Researcher: The target is a PH domain-containing protein from Cellulophaga, or possibly one domain of it: MNTKLFYNHEEDRSIMMKKDKEELRNWISNLEFIAEELGYLIEIESRIANQKTIKQELHNLQKENAEMVVEMRRYNNTTLGNLECDTVECDAFYLENHERKRNEYLAHIRKYRKTKTKTFSLILLKTA

The starting design is a 94-residue minibinder: MKRKKNISFFRQILKGIYGSSLVKSALSSFSGEIAELIESAYQAAMEALAEEADDEAIQSLIDILERKKRRVGNENAKNILQIFILLLKMAKHQ

Backbone model:
Amino acid sequence: MNTKLFYNHEEDRSIMMKKDKEELRNWISNLEFIAEELGYLIEIESRIANQKTIKQELHNLQKENAEMVVEMRRYNNTTLGNLECDTVECDAFYLENHERKRNEYLAHIRKYRKTKTKTFSLILLKTA
Amino acid sequence: MKRKKNISFFRQILKGIYGSSLVKSALSSFSGEIAELIESAYQAAMEALAEEADDEAIQSLIDILERKKRRVGNENAKNILQIFILLLKMAKHQ
């Protein structure tokens, strides 16, 4: 039993949902930004570094990013857009699901930033 | 914002690529007309990536280089112009 959720206020839920919708909108915007950058990075890598390992990492990221855009848009349109909770159990399930998606998003962003840095390091080495 | 640092970074990459043995070897094999095209494209790209870069100026150069790339017949020259275009796109995207 989760004793921290003895009371459930409609106002608090409404504020939380609005904040989560704004957060999700920002995630989608950033993923679309990354999709454009990945297209450029893949072409630059192929023309300059042409390294099998980093090329595969970039293509894997491109696929993962595209899948995440679809997942987050679906989440926005189905769960987050239509959620009506009137129990503590429903609220807990939603909160856990949203936190899981946030962690997936953040892990993806960290992986992209690391791979982007690695790609440019290889480019600088090849042009030295 | 980090725009100034990022533009300087892409200018550095462009300079390194243009000075690479791959590009220099290709330049030595080009006709005078094609070599002049690539050298003028490089100078324009270096200017567009100047410290006070303007996104509209960068986009204008991208459009010019895309047209020149389509018209040049030499595949190595096309590849070099495409690399310049990609670096300009990355710089503008920052």
């Amino acid at each position: 039993m989760n004793t921290k959720l003895f009371y459930n206020h409609e106002e608090d839920r409404s504020i939380m949902m609005k904040k989560d919708k704004e957060e999700l909108r920002n995630w989608i915007s950033n993923l679309e930004f990354i999709a454009e950058e990945l297209g450029y990075l893949i072409e630059i890598e192929s023309r300059i570094a042409n390294q099998k390992t980093i090329k595969q990492e970039l293509h894997n990221l491109q696929k993962e990013n595209a899948e995440m855009v679809v997942e987050m848009r679906r989440y926005n349109n189905t769960t987050l857009g239509n959620l009506e909770c009137d129990t503590v159990e429903c609220d807990a399930f939603y909160l856990e699901n949203h936190e899981r998606k946030r962690n997936e998003y953040l892990a993806h962003i960290r992986k992209y930033r690391k791979t982007k840095t690695k790609t440019f390091s290889l480019i600088l080495l090849k042009t030295a | 914002m980090k725009r100034k640092k990022n533009i300087s970074f892409f200018r550095q990459i462009l300079k390194g690529i243009y000075g690479s043995s791959l590009v220099k070897s290709a330049l030595s094999s080009f006709s005078g007309e094609i070599a002049e095209l690539i050298e003028s494209a490089y100078q324009a790209a270096m200017e567009a990536l100047a410290e006070e870069a303007d996104d509209e100026a960068i986009q204008s150069l991208i459009d010019i280089l895309e047209r020149k790339k389509r018209r040049v017949g030499n595949e190595n020259a096309k590849n070099i112009l495409q690399i310049f275009i990609l670096l300009l796109k990355m710089a503008k995207h920052q």

Where do they meet?

Modeller: On a helical surface of the target. The binder's fifth helix lies along a stretch from target Phe33 to Ile48, where nonpolar side chains mingle with glutamates and Arg47. Its first helix meets target Ile48, Phe120 and Leu124. All the structures and outcomes here are computed predictions, and none is a measurement.

Researcher: The first round makes the binder mutation p.His93Gln. In the fifth helix, that histidine rests against target Phe33, Glu36, Glu37 and Tyr40. What happens?

Modeller: It comes out behind the starting design in the prediction. The variant has no reliable placement on the target, so I can only infer that a polar amide covers this partly aromatic patch less well than the ring.

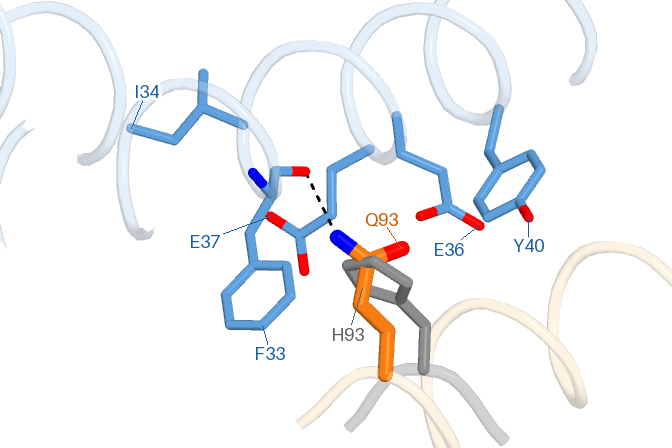
The p.His93Gln mutation is shown with the old side chain gray, the new one orange, and target Phe33, Ile34, Glu36, Glu37 and Tyr40 blue. In every panel, a dashed line is a polar contact in that particular model; only those that persist from model to model count as bonds in the text.

Researcher: One helical turn earlier, binder Lys89 leans on target Tyr40. What about p.Lys89Glu?

Modeller: The prediction puts it far behind the start, with no dependable pose. Glutamate probably offers the tyrosine less hydrocarbon while bringing negative charge toward an acidic surface.

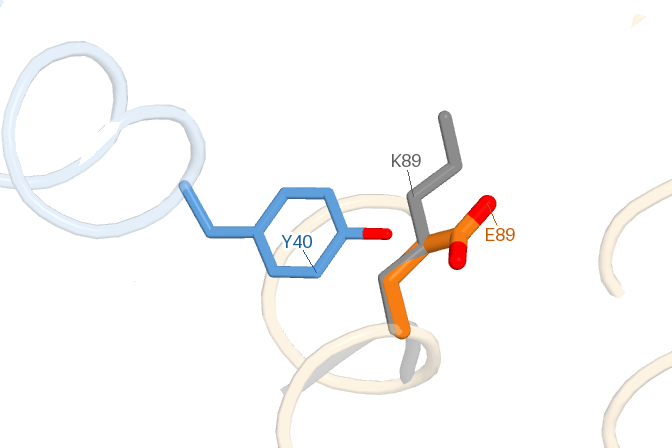
The p.Lys89Glu variant is laid onto the earlier design's pose beside target Tyr40.

Researcher: And p.Ile83Met? That fifth-helix isoleucine touches target Arg47 and Ile48.

Modeller: It comes out behind the start, and its docking is uncertain. Both residues are nonpolar, so isoleucine's compact, branched shape may be what suits this spot.

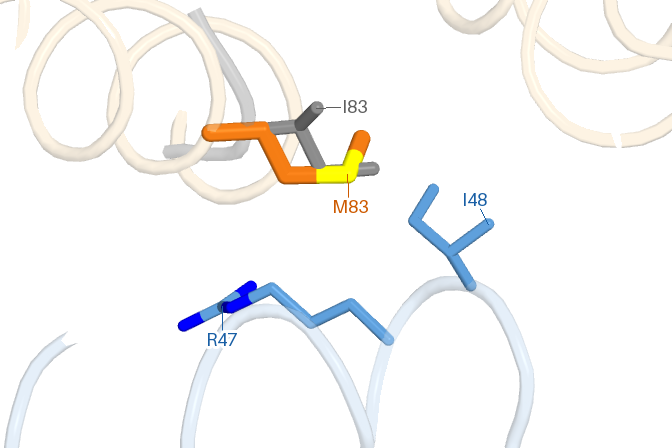
The p.Ile83Met mutation appears with target Arg47 and Ile48.

Researcher: In the binder's first helix, Gly16 only grazes target Thr127. How does p.Gly16Ser fare?

Modeller: It comes out far ahead in the prediction and becomes the running best. Serine makes a hydrogen bond to target Thr127. Its small hydroxyl probably secures this part of the interface without needing much room.

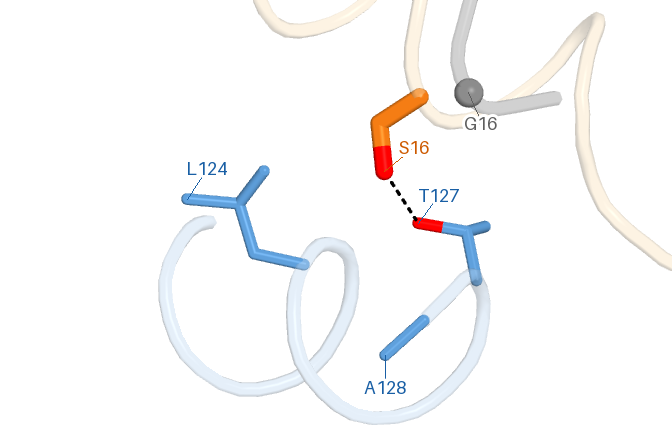
Target Leu124, Thr127 and Ala128 are drawn around p.Gly16Ser.

Researcher: With Ser16 carried forward, the next round is p.His93Met. The histidine still sits against target Phe33, Glu36, Glu37 and Tyr40.

Modeller: This comes out ahead, so the running best now carries Ser16 and Met93. Methionine keeps the same partners, although a contact between binder Ile17 and target Ile123 disappears. Since the similarly sized glutamine falls behind, the likely advantage is nonpolar surface against the aromatic rings and the glutamates' carbon stems.

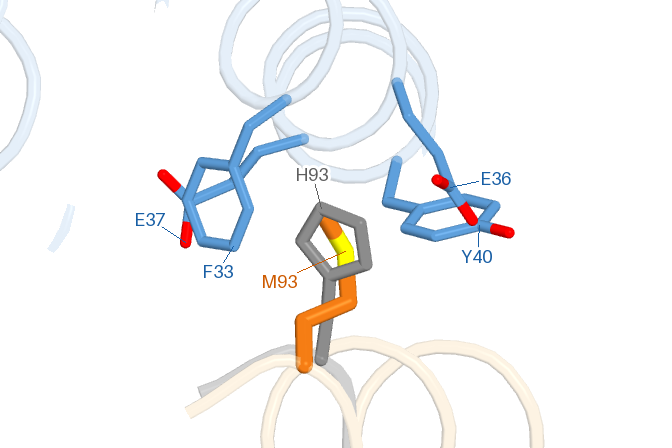
The p.His93Met mutation is seen with target Phe33, Glu36, Glu37 and Tyr40.

Researcher: What does p.Glu52Asn do? The glutamate is in a binder loop and has no lasting contact with the target.

Modeller: The prediction places it about level with the running best, and it is not kept. Asparagine finds no steady partner either, which probably explains the indifference. Elsewhere, binder Ile17 regains target Ile123.

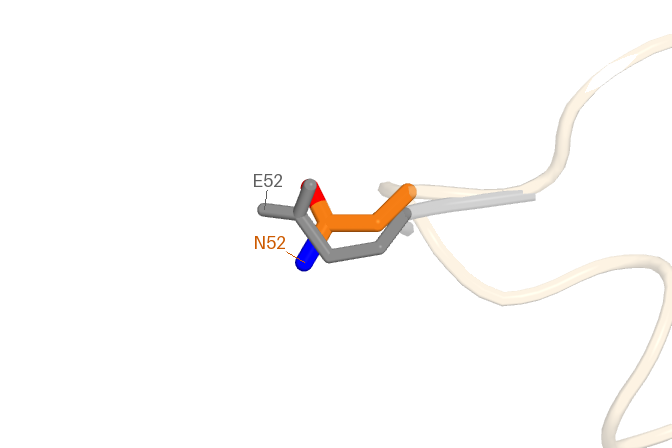
The p.Glu52Asn mutation is shown with no target residue near enough to draw.

Researcher: Binder Leu86, in the fifth helix, nestles against target Tyr40, Glu43 and Ile44. What follows from p.Leu86Ala?

Modeller: It falls behind in the prediction. Alanine still touches target Tyr40 and Ile44 but not Glu43, and binder Met90 loses target Ile44. Binder Ile17 and Leu22 pick up target Ile123 and Ile48, respectively, but that apparently cannot make up for the space leucine leaves empty.

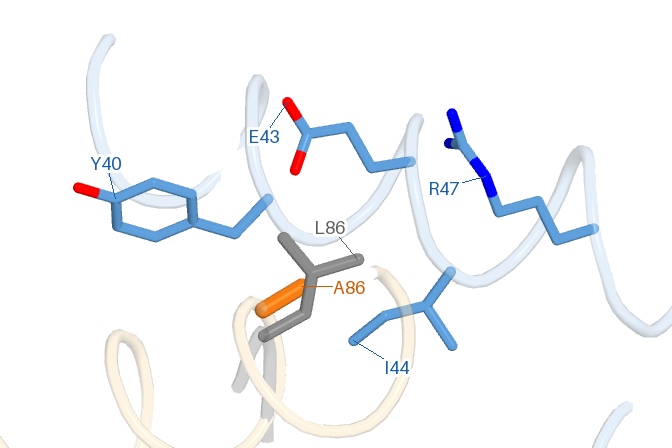
Target Tyr40, Glu43, Ile44 and Arg47 accompany p.Leu86Ala.

Researcher: Then p.Phe9Leu, where the first-helix phenylalanine meets target Phe120?

Modeller: It comes out roughly even, and the running best keeps Phe9. Leucine has no persistent target contact, which suggests that this particular ring contributes little.

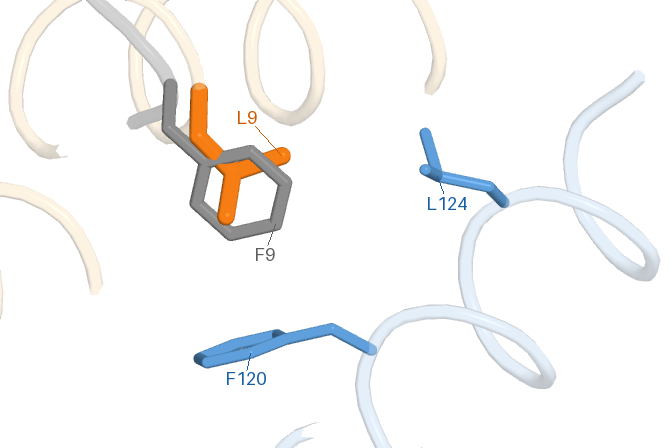
The p.Phe9Leu mutation appears beside target Phe120 and Leu124.

Researcher: How about p.Leu86Gln, again replacing the leucine that lies on target Tyr40, Glu43 and Ile44?

Modeller: That lands far behind in the prediction, without a trustworthy pose. Burying an amide against the tyrosine and isoleucine would probably strip away its water without supplying good hydrogen bonds in return.

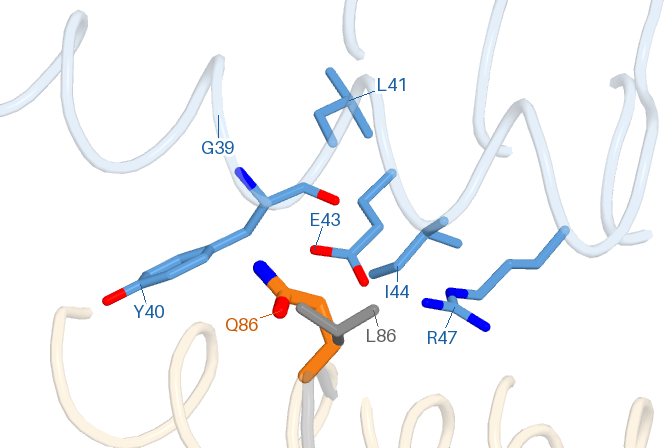
The p.Leu86Gln variant is overlaid on the earlier design's pose, with target residues including Tyr40, Glu43 and Ile44.

Researcher: Binder Met90, also in the fifth helix, reaches target Glu37, Tyr40, Ile44 and Phe120. What does p.Met90Gln give?

Modeller: A design that comes out far behind. Of those partners, glutamine retains only Phe120. Binder Ser16 adds a hydrogen bond to the backbone of target Thr127, and binder Ile17 meets target Ile123, but methionine's nonpolar bridge across the site seems to matter much more.

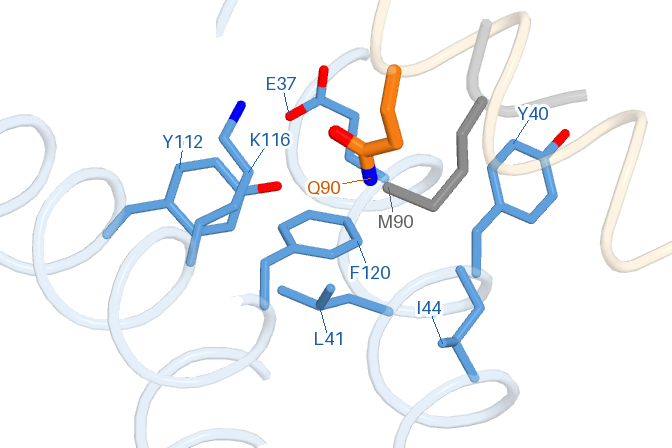
The view of p.Met90Gln includes target Glu37, Tyr40, Ile44 and Phe120.

Researcher: In the same helix, binder Gln82 hydrogen-bonds to target Glu43 and rests on target Arg47. And p.Gln82Trp?

Modeller: The prediction has it far behind the running best. Tryptophan touches both residues but makes no hydrogen bond. The contacts alone don't explain so large a drop, though the bulky, rigid ring may fit poorly between charged neighbours.

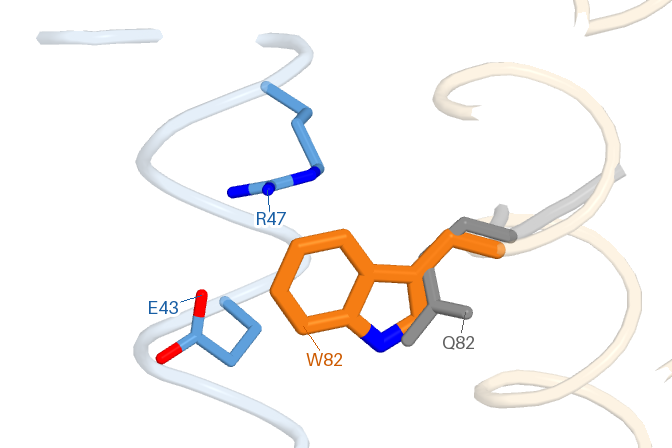
The p.Gln82Trp mutation is drawn with target Glu43 and Arg47.

Researcher: Next is p.Met90Arg, at the methionine spanning target Glu37, Tyr40, Ile44 and Phe120.

Modeller: It comes out far behind, and no convincing arrangement emerges. Although target Glu37 could offer an opposite charge, the surroundings are largely nonpolar and probably accept arginine as poorly as glutamine.

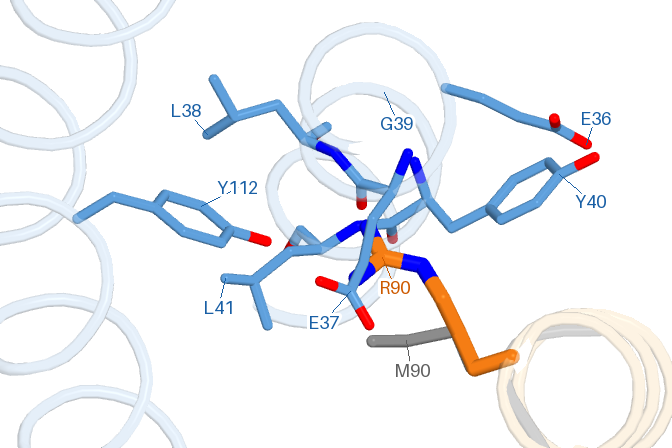
The p.Met90Arg variant is placed on the earlier design's pose, near target residues including Glu37, Tyr40, Leu41 and Tyr112.

Researcher: What about p.Gln82Lys, replacing the glutamine that bonds to target Glu43 and touches Arg47?

Modeller: It is about level in the prediction and is not carried forward. Lysine stays against target Arg47 without the bond to Glu43, while binder Ile17 gains target Ile123. That bond looks dispensable, which points toward bulk or shape as tryptophan's problem.

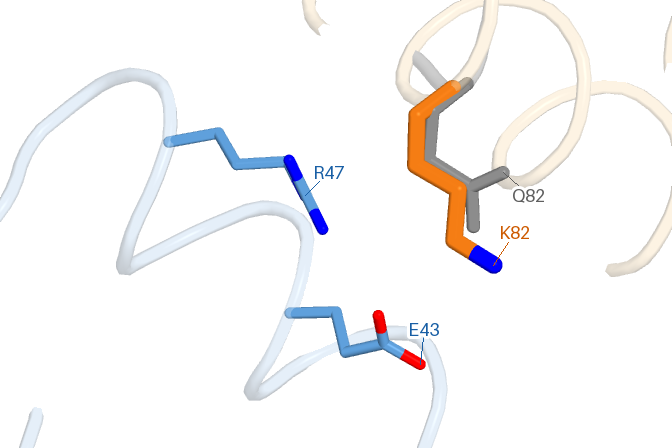
Target Glu43 and Arg47 are shown beside p.Gln82Lys.

Researcher: The next round is p.Leu86Phe. Leucine's partners are still target Tyr40, Glu43 and Ile44.

Modeller: Phenylalanine comes out far behind. It keeps those partners, but binder Gln82 loses both its bond to target Glu43 and its contact with target Arg47. The larger ring may wedge this part of the helix away from the target.

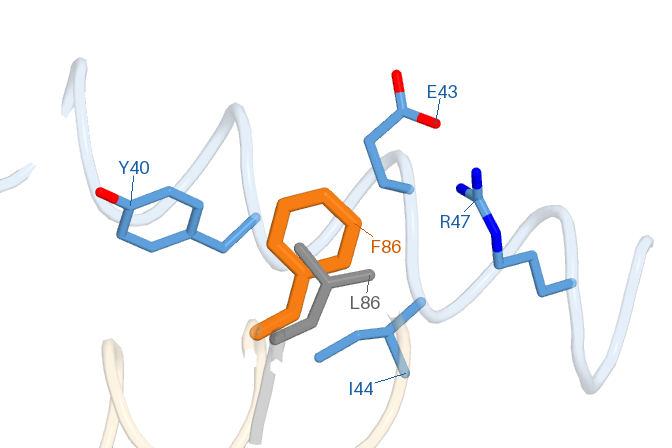
The p.Leu86Phe mutation appears among target Tyr40, Glu43, Ile44 and Arg47.

Researcher: And p.Gln82Ala, at the glutamine with the hydrogen bond to target Glu43 and the contact with target Arg47?

Modeller: The prediction shows little difference, so the running best stands. Alanine still touches target Arg47, while the hydrogen bond goes and binder Met90 loses target Ile44. This supports the idea that the position needs neither that bond nor a long side chain.

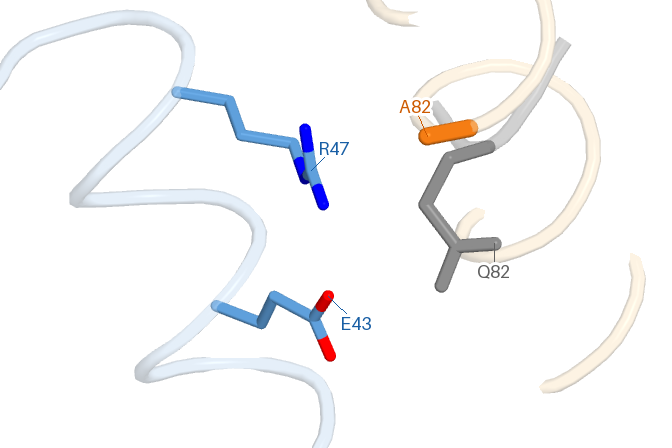
The p.Gln82Ala mutation is pictured with target Glu43 and Arg47.

Researcher: Back in the first helix, binder Ser16 hydrogen-bonds to target Thr127. How does p.Ser16Val do?

Modeller: It ends up far behind in the prediction. Valine rests on target Leu124 instead, and its side chain cannot form the bond. Taken with glycine, this suggests that the hydroxyl is what counts, though valine's branching may also suit the helix poorly.

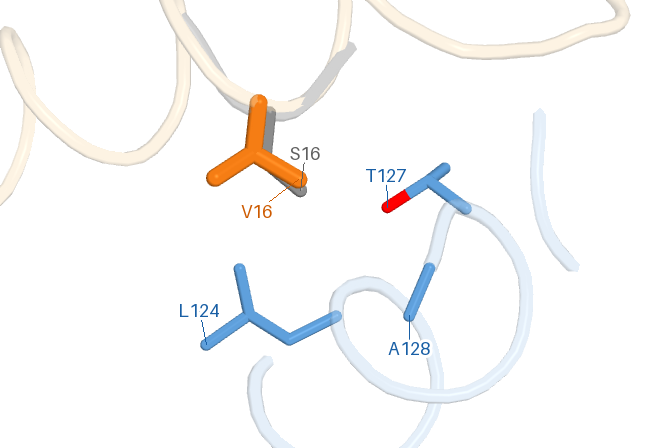
Target Leu124, Thr127 and Ala128 are drawn with p.Ser16Val.

Researcher: In that helix, binder Phe10 lies against target Phe120. What happens with p.Phe10Pro?

Modeller: It comes out far behind, and proline holds no steady contact with the target. Proline removes the aromatic ring and also lacks the backbone hydrogen that a helix uses for bonding, so lost packing, a distorted helix or both could be responsible.

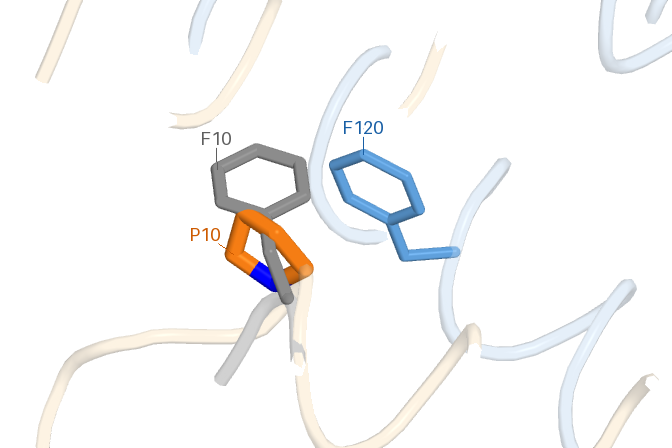
The p.Phe10Pro mutation is shown next to target Phe120.

Researcher: Now p.Lys89Glu appears on the design carrying Ser16 and Met93, where the lysine still touches target Tyr40. How does it fare here?

Modeller: Again the prediction leaves it far behind, with no settled pose. The same outcome in both backgrounds suggests a local cause, plausibly repulsion from the target's glutamates or poorer cover for the tyrosine.

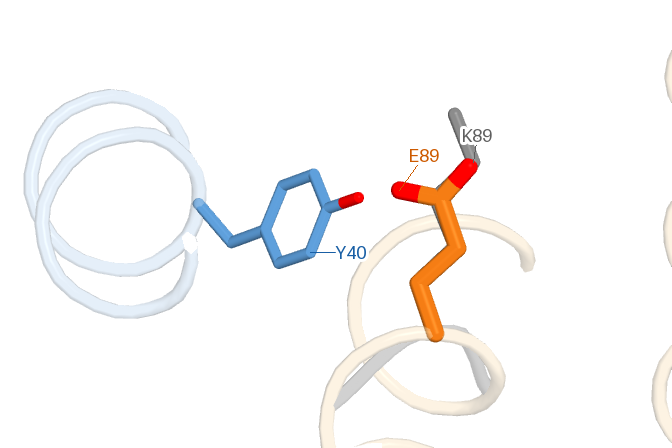
This p.Lys89Glu variant is superimposed on the earlier design's pose, with target Tyr40 drawn.

Researcher: Binder Asn79, in the fifth helix, hydrogen-bonds to target Arg47. What about p.Asn79Lys?

Modeller: That comes out far behind, and its position on the target is uncertain. Lysine's side chain cannot accept a hydrogen bond from arginine, and their positive charges probably repel.

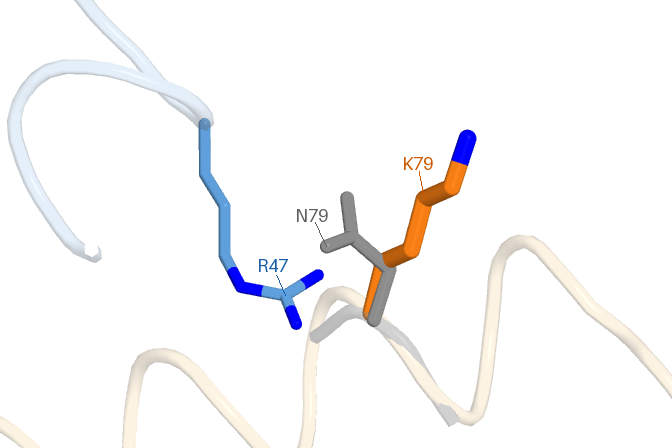
The p.Asn79Lys mutation appears with target Arg47.

Researcher: Which design is best overall?

Modeller: The one combining p.Gly16Ser and p.His93Met: MKRKKNISFFRQILKSIYGSSLVKSALSSFSGEIAELIESAYQAAMEALAEEADDEAIQSLIDILERKKRRVGNENAKNILQIFILLLKMAKMQ

It comes out far ahead of the start in the prediction, with a confidently modelled interface. Alongside the hydrogen bond from binder Ser16, the binder's loop residue Ser20 also touches target Thr127.

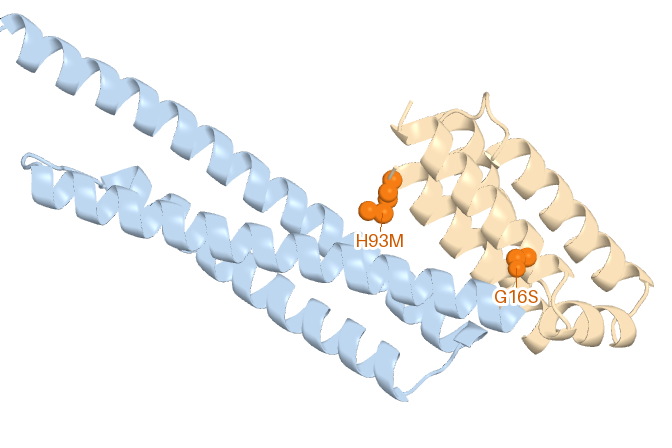
The whole final complex shows the target in pale blue and the binder in pale orange, with side chains that differ from the start as orange spheres.

Researcher: So what does this target want from a binder?

Modeller: The predictions favor well-fitted nonpolar side chains along the binder's fifth helix, around target Tyr40. At binder position 86, leucine does better than smaller, larger or polar replacements. Methionine suits position 90, reaching across to target Phe120, and position 93, beside target Phe33. Isoleucine is preferred to methionine at binder position 83.

Around that core, they favor a small hydroxyl at binder position 16 for target Thr127, a hydrogen-bond acceptor at position 79 for target Arg47, and lysine over glutamate at position 89. Binder Phe10 is worth keeping against target Phe120, although proline is its only comparison. Binder positions 9 and 52 tolerate the mutations tried, and 82 accepts lysine or alanine.

On the binder, the predictions argue against glutamine at 86, 90 or 93, arginine at 90, lysine at 79, large rings at 82 or 86, valine at 16 and proline at 10.